Student: The target's only tryptophan sits in a loop beside a mostly helical binding site. The protein is a DUF4406 domain-containing protein from Megasphaera, possibly just one domain: MKKIYVSHPYGGLADNKKAVEDLLESLVNAETDIAGSTLLSLGCDTKFISPIHVFGALYNVLDYIEGLNMCLTLLSKCDVLLLCGDWQNSKGCMAEYAYAKAKGIPTMYAGGKYD

The starting minibinder has 84 residues: MDKDDKAVKFLMMLVVYFAEFFLDKSSEEKKEILAKFSEDQDKVVEEFVEEAKKSESLKGFAPYINEKVIDELKEILKEIFKKQ

Computed backbone of the complex, before any changes:
């Protein structure tokens, strides 16, 4: 079982939550390509883990660093980081990427290109 | 690796500090930073790290800076800037 951590901008916005839902639907239906260091088949036994859906309701009550630490704890239990959406413009996504890089957690990109 | 690895924690906090700095910039200012990074990555990263060391949030981590942290930061920024 591979656990795939879905790293997507949130900012407390319902549009970002819906974007993750739409992305996951597309991935399950094999409509969205995955690109990264290594292209992996998602047809095997995998689970998508969305921190937005796990912790998003607490967005307005958690200090930013507390929320980030909770998300990183979850990421530490996952096998792959999947970077999604406009992740390069999200503090949370950048932090998750840095964590994964330092811990040796492989990274993939939703809808991106290798070059 | 140890969960209390202070270098990993510092790298993560450097990236958060960078994100706060960079994302507040105008499109024109972002283009200037990207141009400087493309011209001389080492200089941009060194200057950024020196500024981060002076911040209240990161000055306590300065003893944990090493070549590995700097090299990882460069690679992270290169990937972030790929799609700008």

How do they meet?

Tutor: Binder helix 1 lies against target L72, K91, M94, A98 and A102, while helix 5 reaches target W87, Y97 and K101. Structures and outcomes alike are computed, with each effect judged by how a prediction model rates the interface and nothing measured in a lab.

Student: The first round substitutes the binder's terminal loop residue, Q84N. What happens?

Tutor: Q84 grazes target Q88 and N89. Predicted binding is essentially unchanged, so the starting design remains the template, the best design so far. N84 still brushes Q88, suggesting little is at stake in this pose.

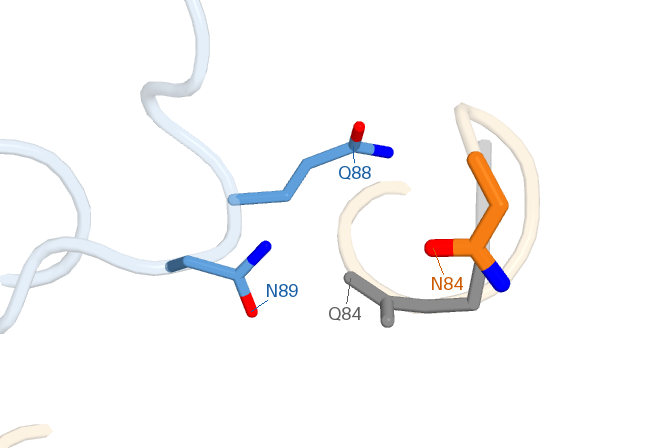
Q84N near target Q88 and N89, with the old side chain gray, the new one orange and target residues blue. The close-ups each come from a single predicted structure, whose polar contacts are dashed; a bond that most other predictions lack is treated as absent in the text.

Student: What about E75M, in helix 5?

Tutor: E75 only skims target Y97 and K101. The variant scores level with the template and is set aside. Methionine finds no lasting contact.

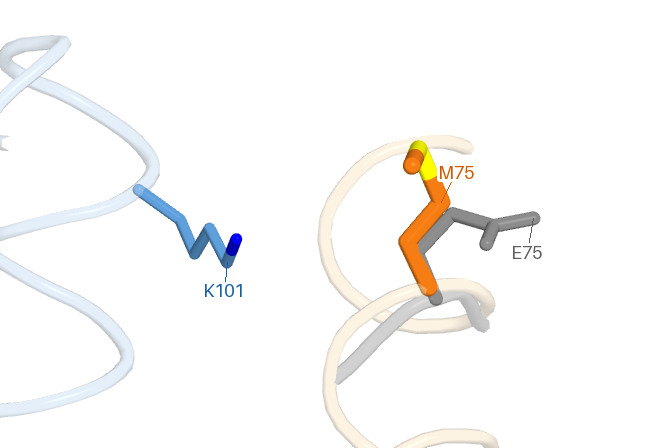
E75M beside target K101.

Student: And A19M, in helix 1?

Tutor: A19 rests against target K91 and M94. Predicted binding is stronger, and this becomes the template. M19 also reaches target N89, so the longer side chain probably fills space alanine leaves open.

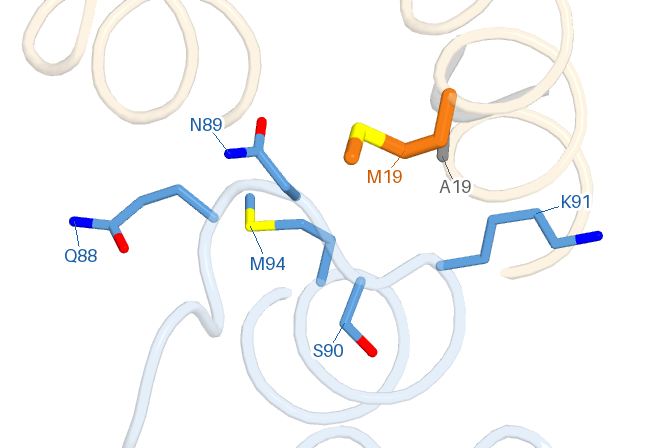
A19M with target N89, K91 and M94.

Student: What does L11N do in that helix?

Tutor: L11 now touches target A98. The variant scores far below the template. No reliable pose emerges, perhaps because a polar amide cannot replace leucine's nonpolar packing.

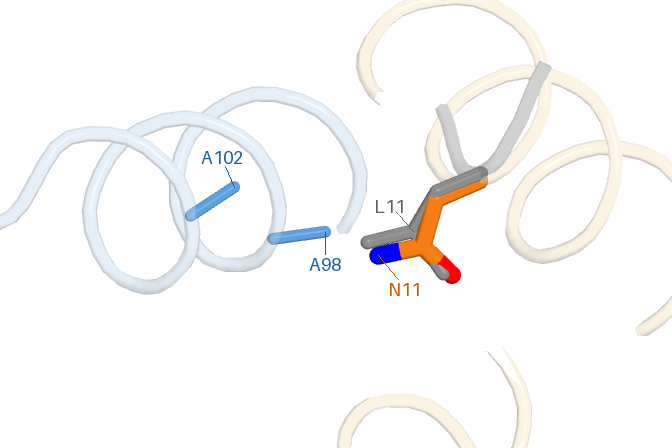
L11N near target A98 and A102.

Student: Suppose V15S, E20M and K83F come together?

Tutor: V15 contacts target M94, E20 forms a salt bridge with target K91, and K83, in helix 5, meets target Q88. The combination is predicted to destabilize the complex greatly. The binder's placement becomes uncertain. Lost nonpolar contact or charge pairing could be responsible, but no substitution is isolated.

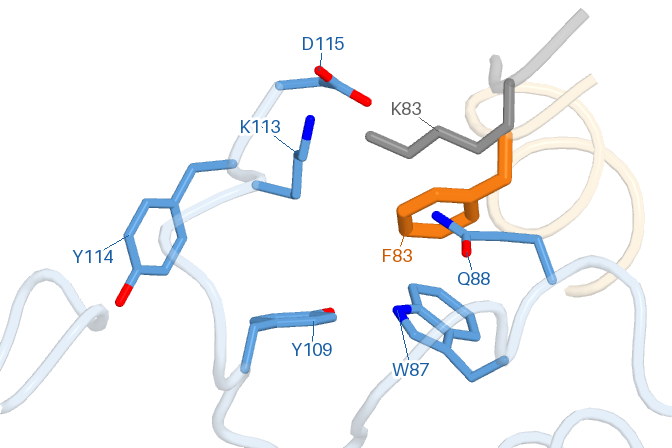
K83F laid onto the earlier pose, near target W87, Q88 and Y114.

Student: How about V16M, in helix 1?

Tutor: V16 leans on target Y64. Predicted binding holds steady, and the template keeps valine. M16 adds target L68 and A95, but packing lost elsewhere may cancel the gain.

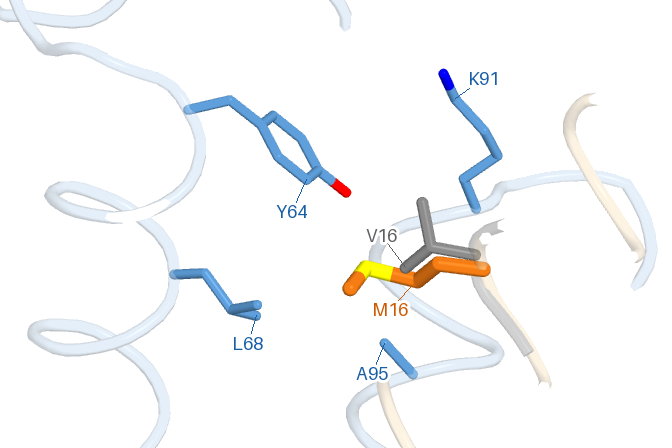
V16M among target Y64, L68 and A95.

Student: And L11K?

Tutor: Again this replaces the leucine against target A98. The variant is predicted to bind far more weakly, with no dependable pose. Both amide and charged replacements suffer, suggesting this position needs a hydrophobic side chain.

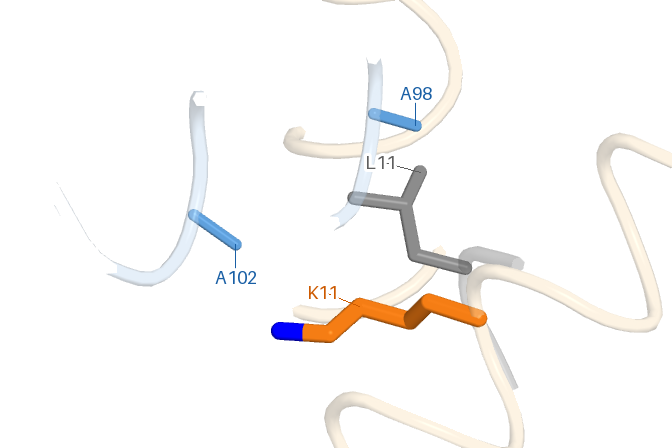
L11K near target A98 and A102.

Student: What comes of M13Q with E20D, both in helix 1?

Tutor: M13 has no stable target contact, while E20 pairs with target K91. The pair is superior by the score and enters the template. Q13 meets target I65, D20 keeps the salt bridge, and the binder shifts, bringing its D5 to target Y99 and K103. The new seating may help, though neither substitution earns the credit alone.

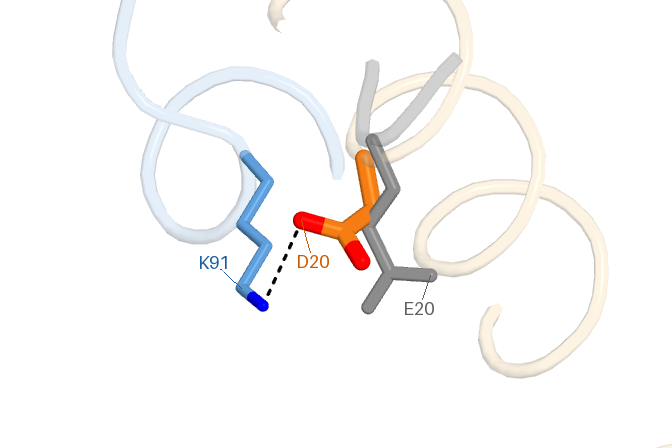
E20D beside target K91.

Student: What does Q84L do?

Tutor: Q84 now hydrogen-bonds to the backbone of target Q88. Predicted binding is weaker, so glutamine stays. Leucine merely grazes Q88, and its side chain cannot make that bond, which likely explains the drop.

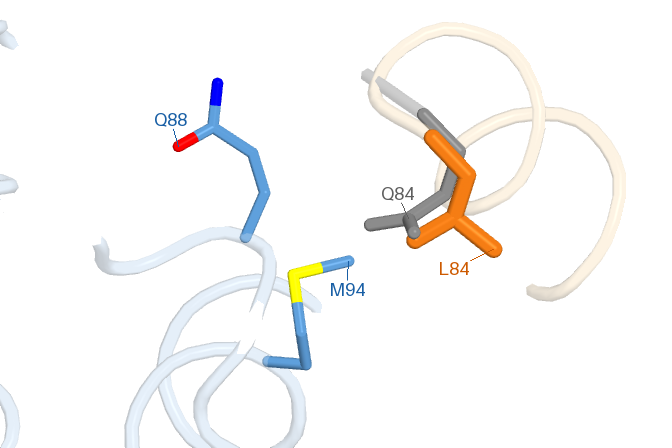
Q84L near target Q88 and M94.

Student: And M12A, in helix 1?

Tutor: M12 presses against target L72, A95, A98 and Y99. This variant is predicted to bind much more tightly and becomes the template. A12 touches only A95, but the pose shifts, and binder V8, K9 and L11 meet target A102, Y99 and A98, respectively. Methionine may have been propping the helices apart.

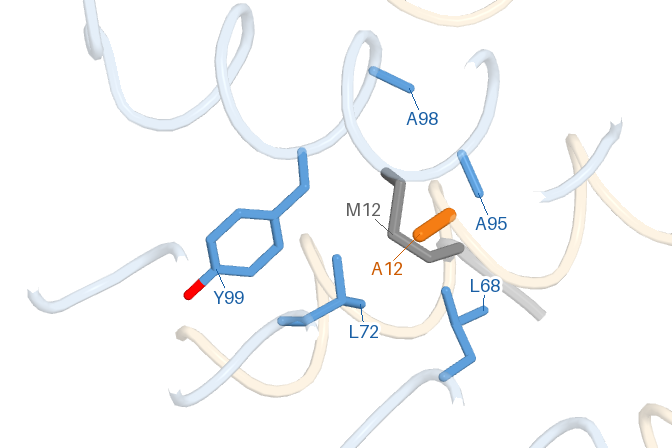
M12A facing target L72, A95, A98 and Y99.

Student: What about A12K?

Tutor: A12 sits against target A95. The variant is far inferior by the score and has no trustworthy pose. Lysine probably restores unwanted bulk while pushing a charge into a nonpolar patch.

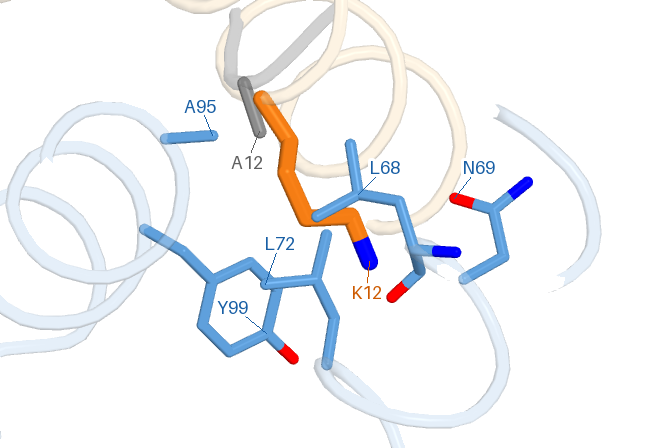
A12K laid onto the earlier pose, near target L72, A95 and Y99.

Student: How does a round with V15T and M19H go?

Tutor: V15 touches target M94 and A95, and M19 lies along target N89, S90, K91 and M94. The pair scores below the template and is dropped. Both new residues keep the same neighbors, so contacts don't explain it, though added polarity might.

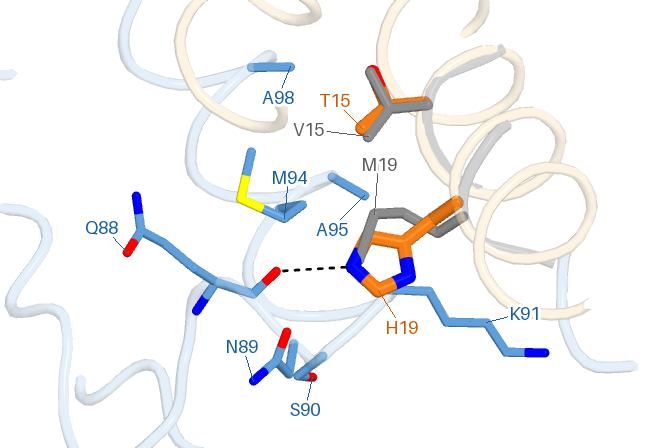
V15T and M19H with target N89, K91, M94 and A95.

Student: And K9R, E79D and K83F together?

Tutor: In helix 1, K9 contacts target L72 and Y99 and hydrogen-bonds to T73. In helix 5, E79 touches target W87, M94 and Y97, while K83 meets target Q88 and pairs with D86. The trio is predicted to stabilize the complex and is carried forward.

R9 adds hydrogen bonds to target N69. D79 hydrogen-bonds to target Y97 and forms a salt bridge with K101. F83 nestles among target W87, Q88, M94, Y97 and Y114, largely aromatic surroundings that plausibly suit its ring. Any of these could contribute, and K83F does not rescue the earlier combination with V15S and E20M.

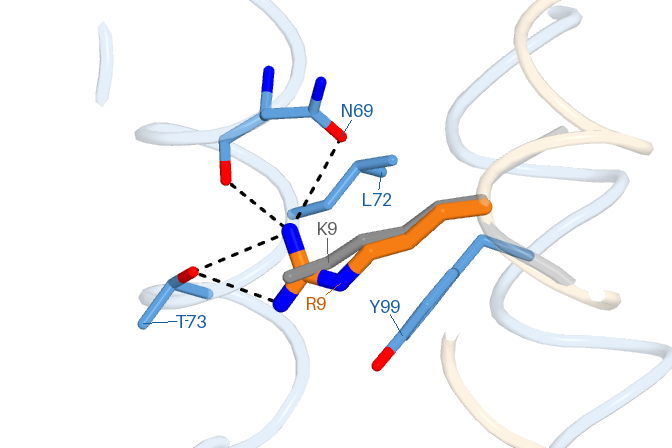
K9R with target N69, L72, T73 and Y99.

Student: What follows from L23M with D79N?

Tutor: L23, in helix 1, touches target N89, and D79 engages target Y97 and K101. Predicted binding is weaker, leaving the template as it is. M23 hardly reaches N89, while neutral N79 keeps the hydrogen bond but loses the salt bridge. Either loss could matter.

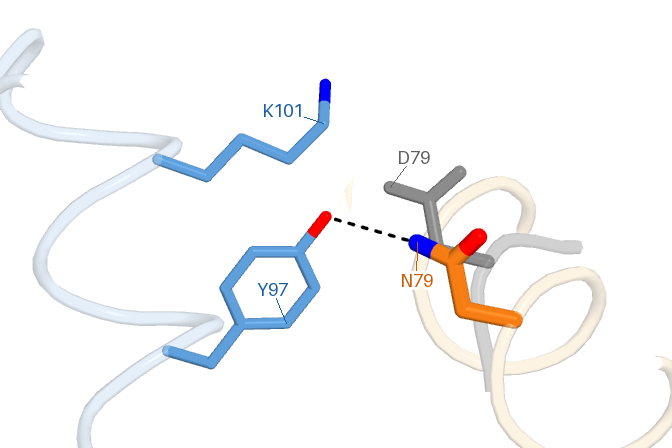
D79N beside target Y97 and K101.

Student: And F83P?

Tutor: F83 occupies the patch around target W87, Y97 and Y114. The variant is inferior by the score. Proline makes no steady target contact, which suggests the ring is useful, although proline may also disturb the helix end.

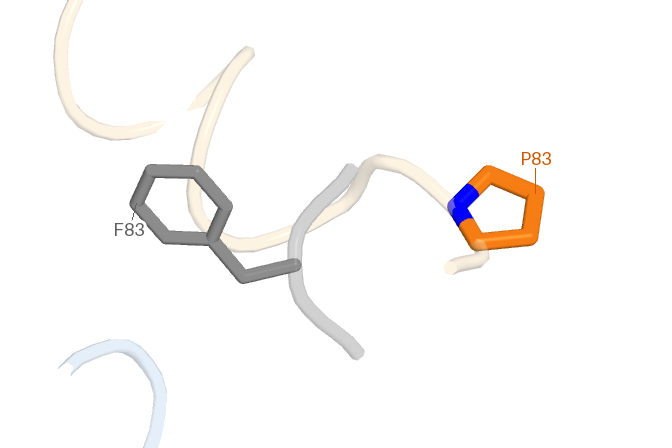
F83P, with the old binder laid onto the new pose.

Student: What about V15P?

Tutor: V15 lies against target M94, A95 and A98. Predicted binding is much weaker. P15 touches the same residues, so the likely trouble is the backbone: proline lacks the amide hydrogen needed within a helix.

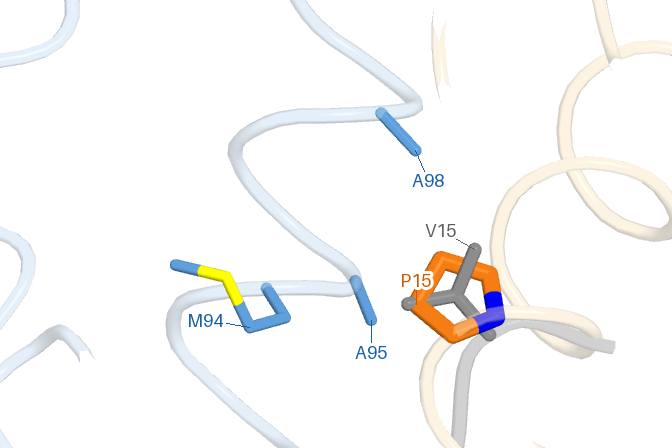
V15P against target M94, A95 and A98.

Student: Which design is best overall?

Tutor: The one carrying K9R, M12A, M13Q, A19M, E20D, E79D and K83F. It scores far above the start, with a confidently predicted interface: MDKDDKAVRFLAQLVVYFMDFFLDKSSEEKKEILAKFSEDQDKVVEEFVEEAKKSESLKGFAPYINEKVIDELKEILKDIFKFQ

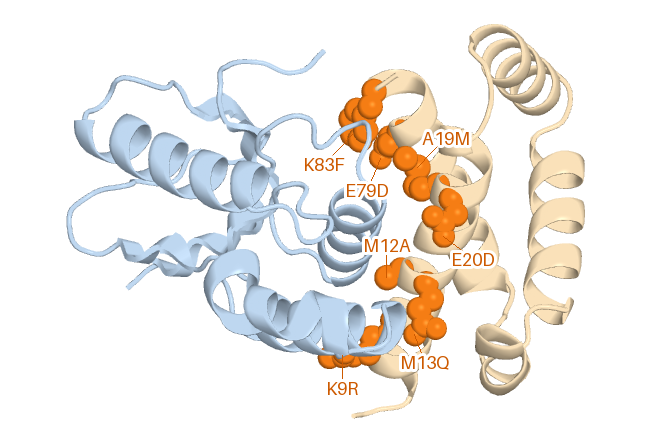
The final complex, with the target pale blue, the binder pale orange and side chains differing from the start as orange spheres.

Student: So what does this target want from a binder?

Tutor: Along helix 1, the predictions favor a nonpolar face with carefully matched sizes: small A12 against target A95, V15 against target M94 and A98, longer M19 over target K91 and M94, and leucine at 11. Around it, the favored design places D5 by target K103, R9 by target N69 and T73, and D20 by target K91.

Along helix 5, they favor an aromatic residue at 83 beside target W87 and probably an acid at 79 near target K101, with I76 and I80 supplying nonpolar contact and terminal Q84 bonding to the target backbone. Evidence for binder positions 9, 13, 20 and 79 comes only from combined substitutions. The predictions argue against bulk or positive charge at 12, polar residues at 11, and proline at 15 or 83.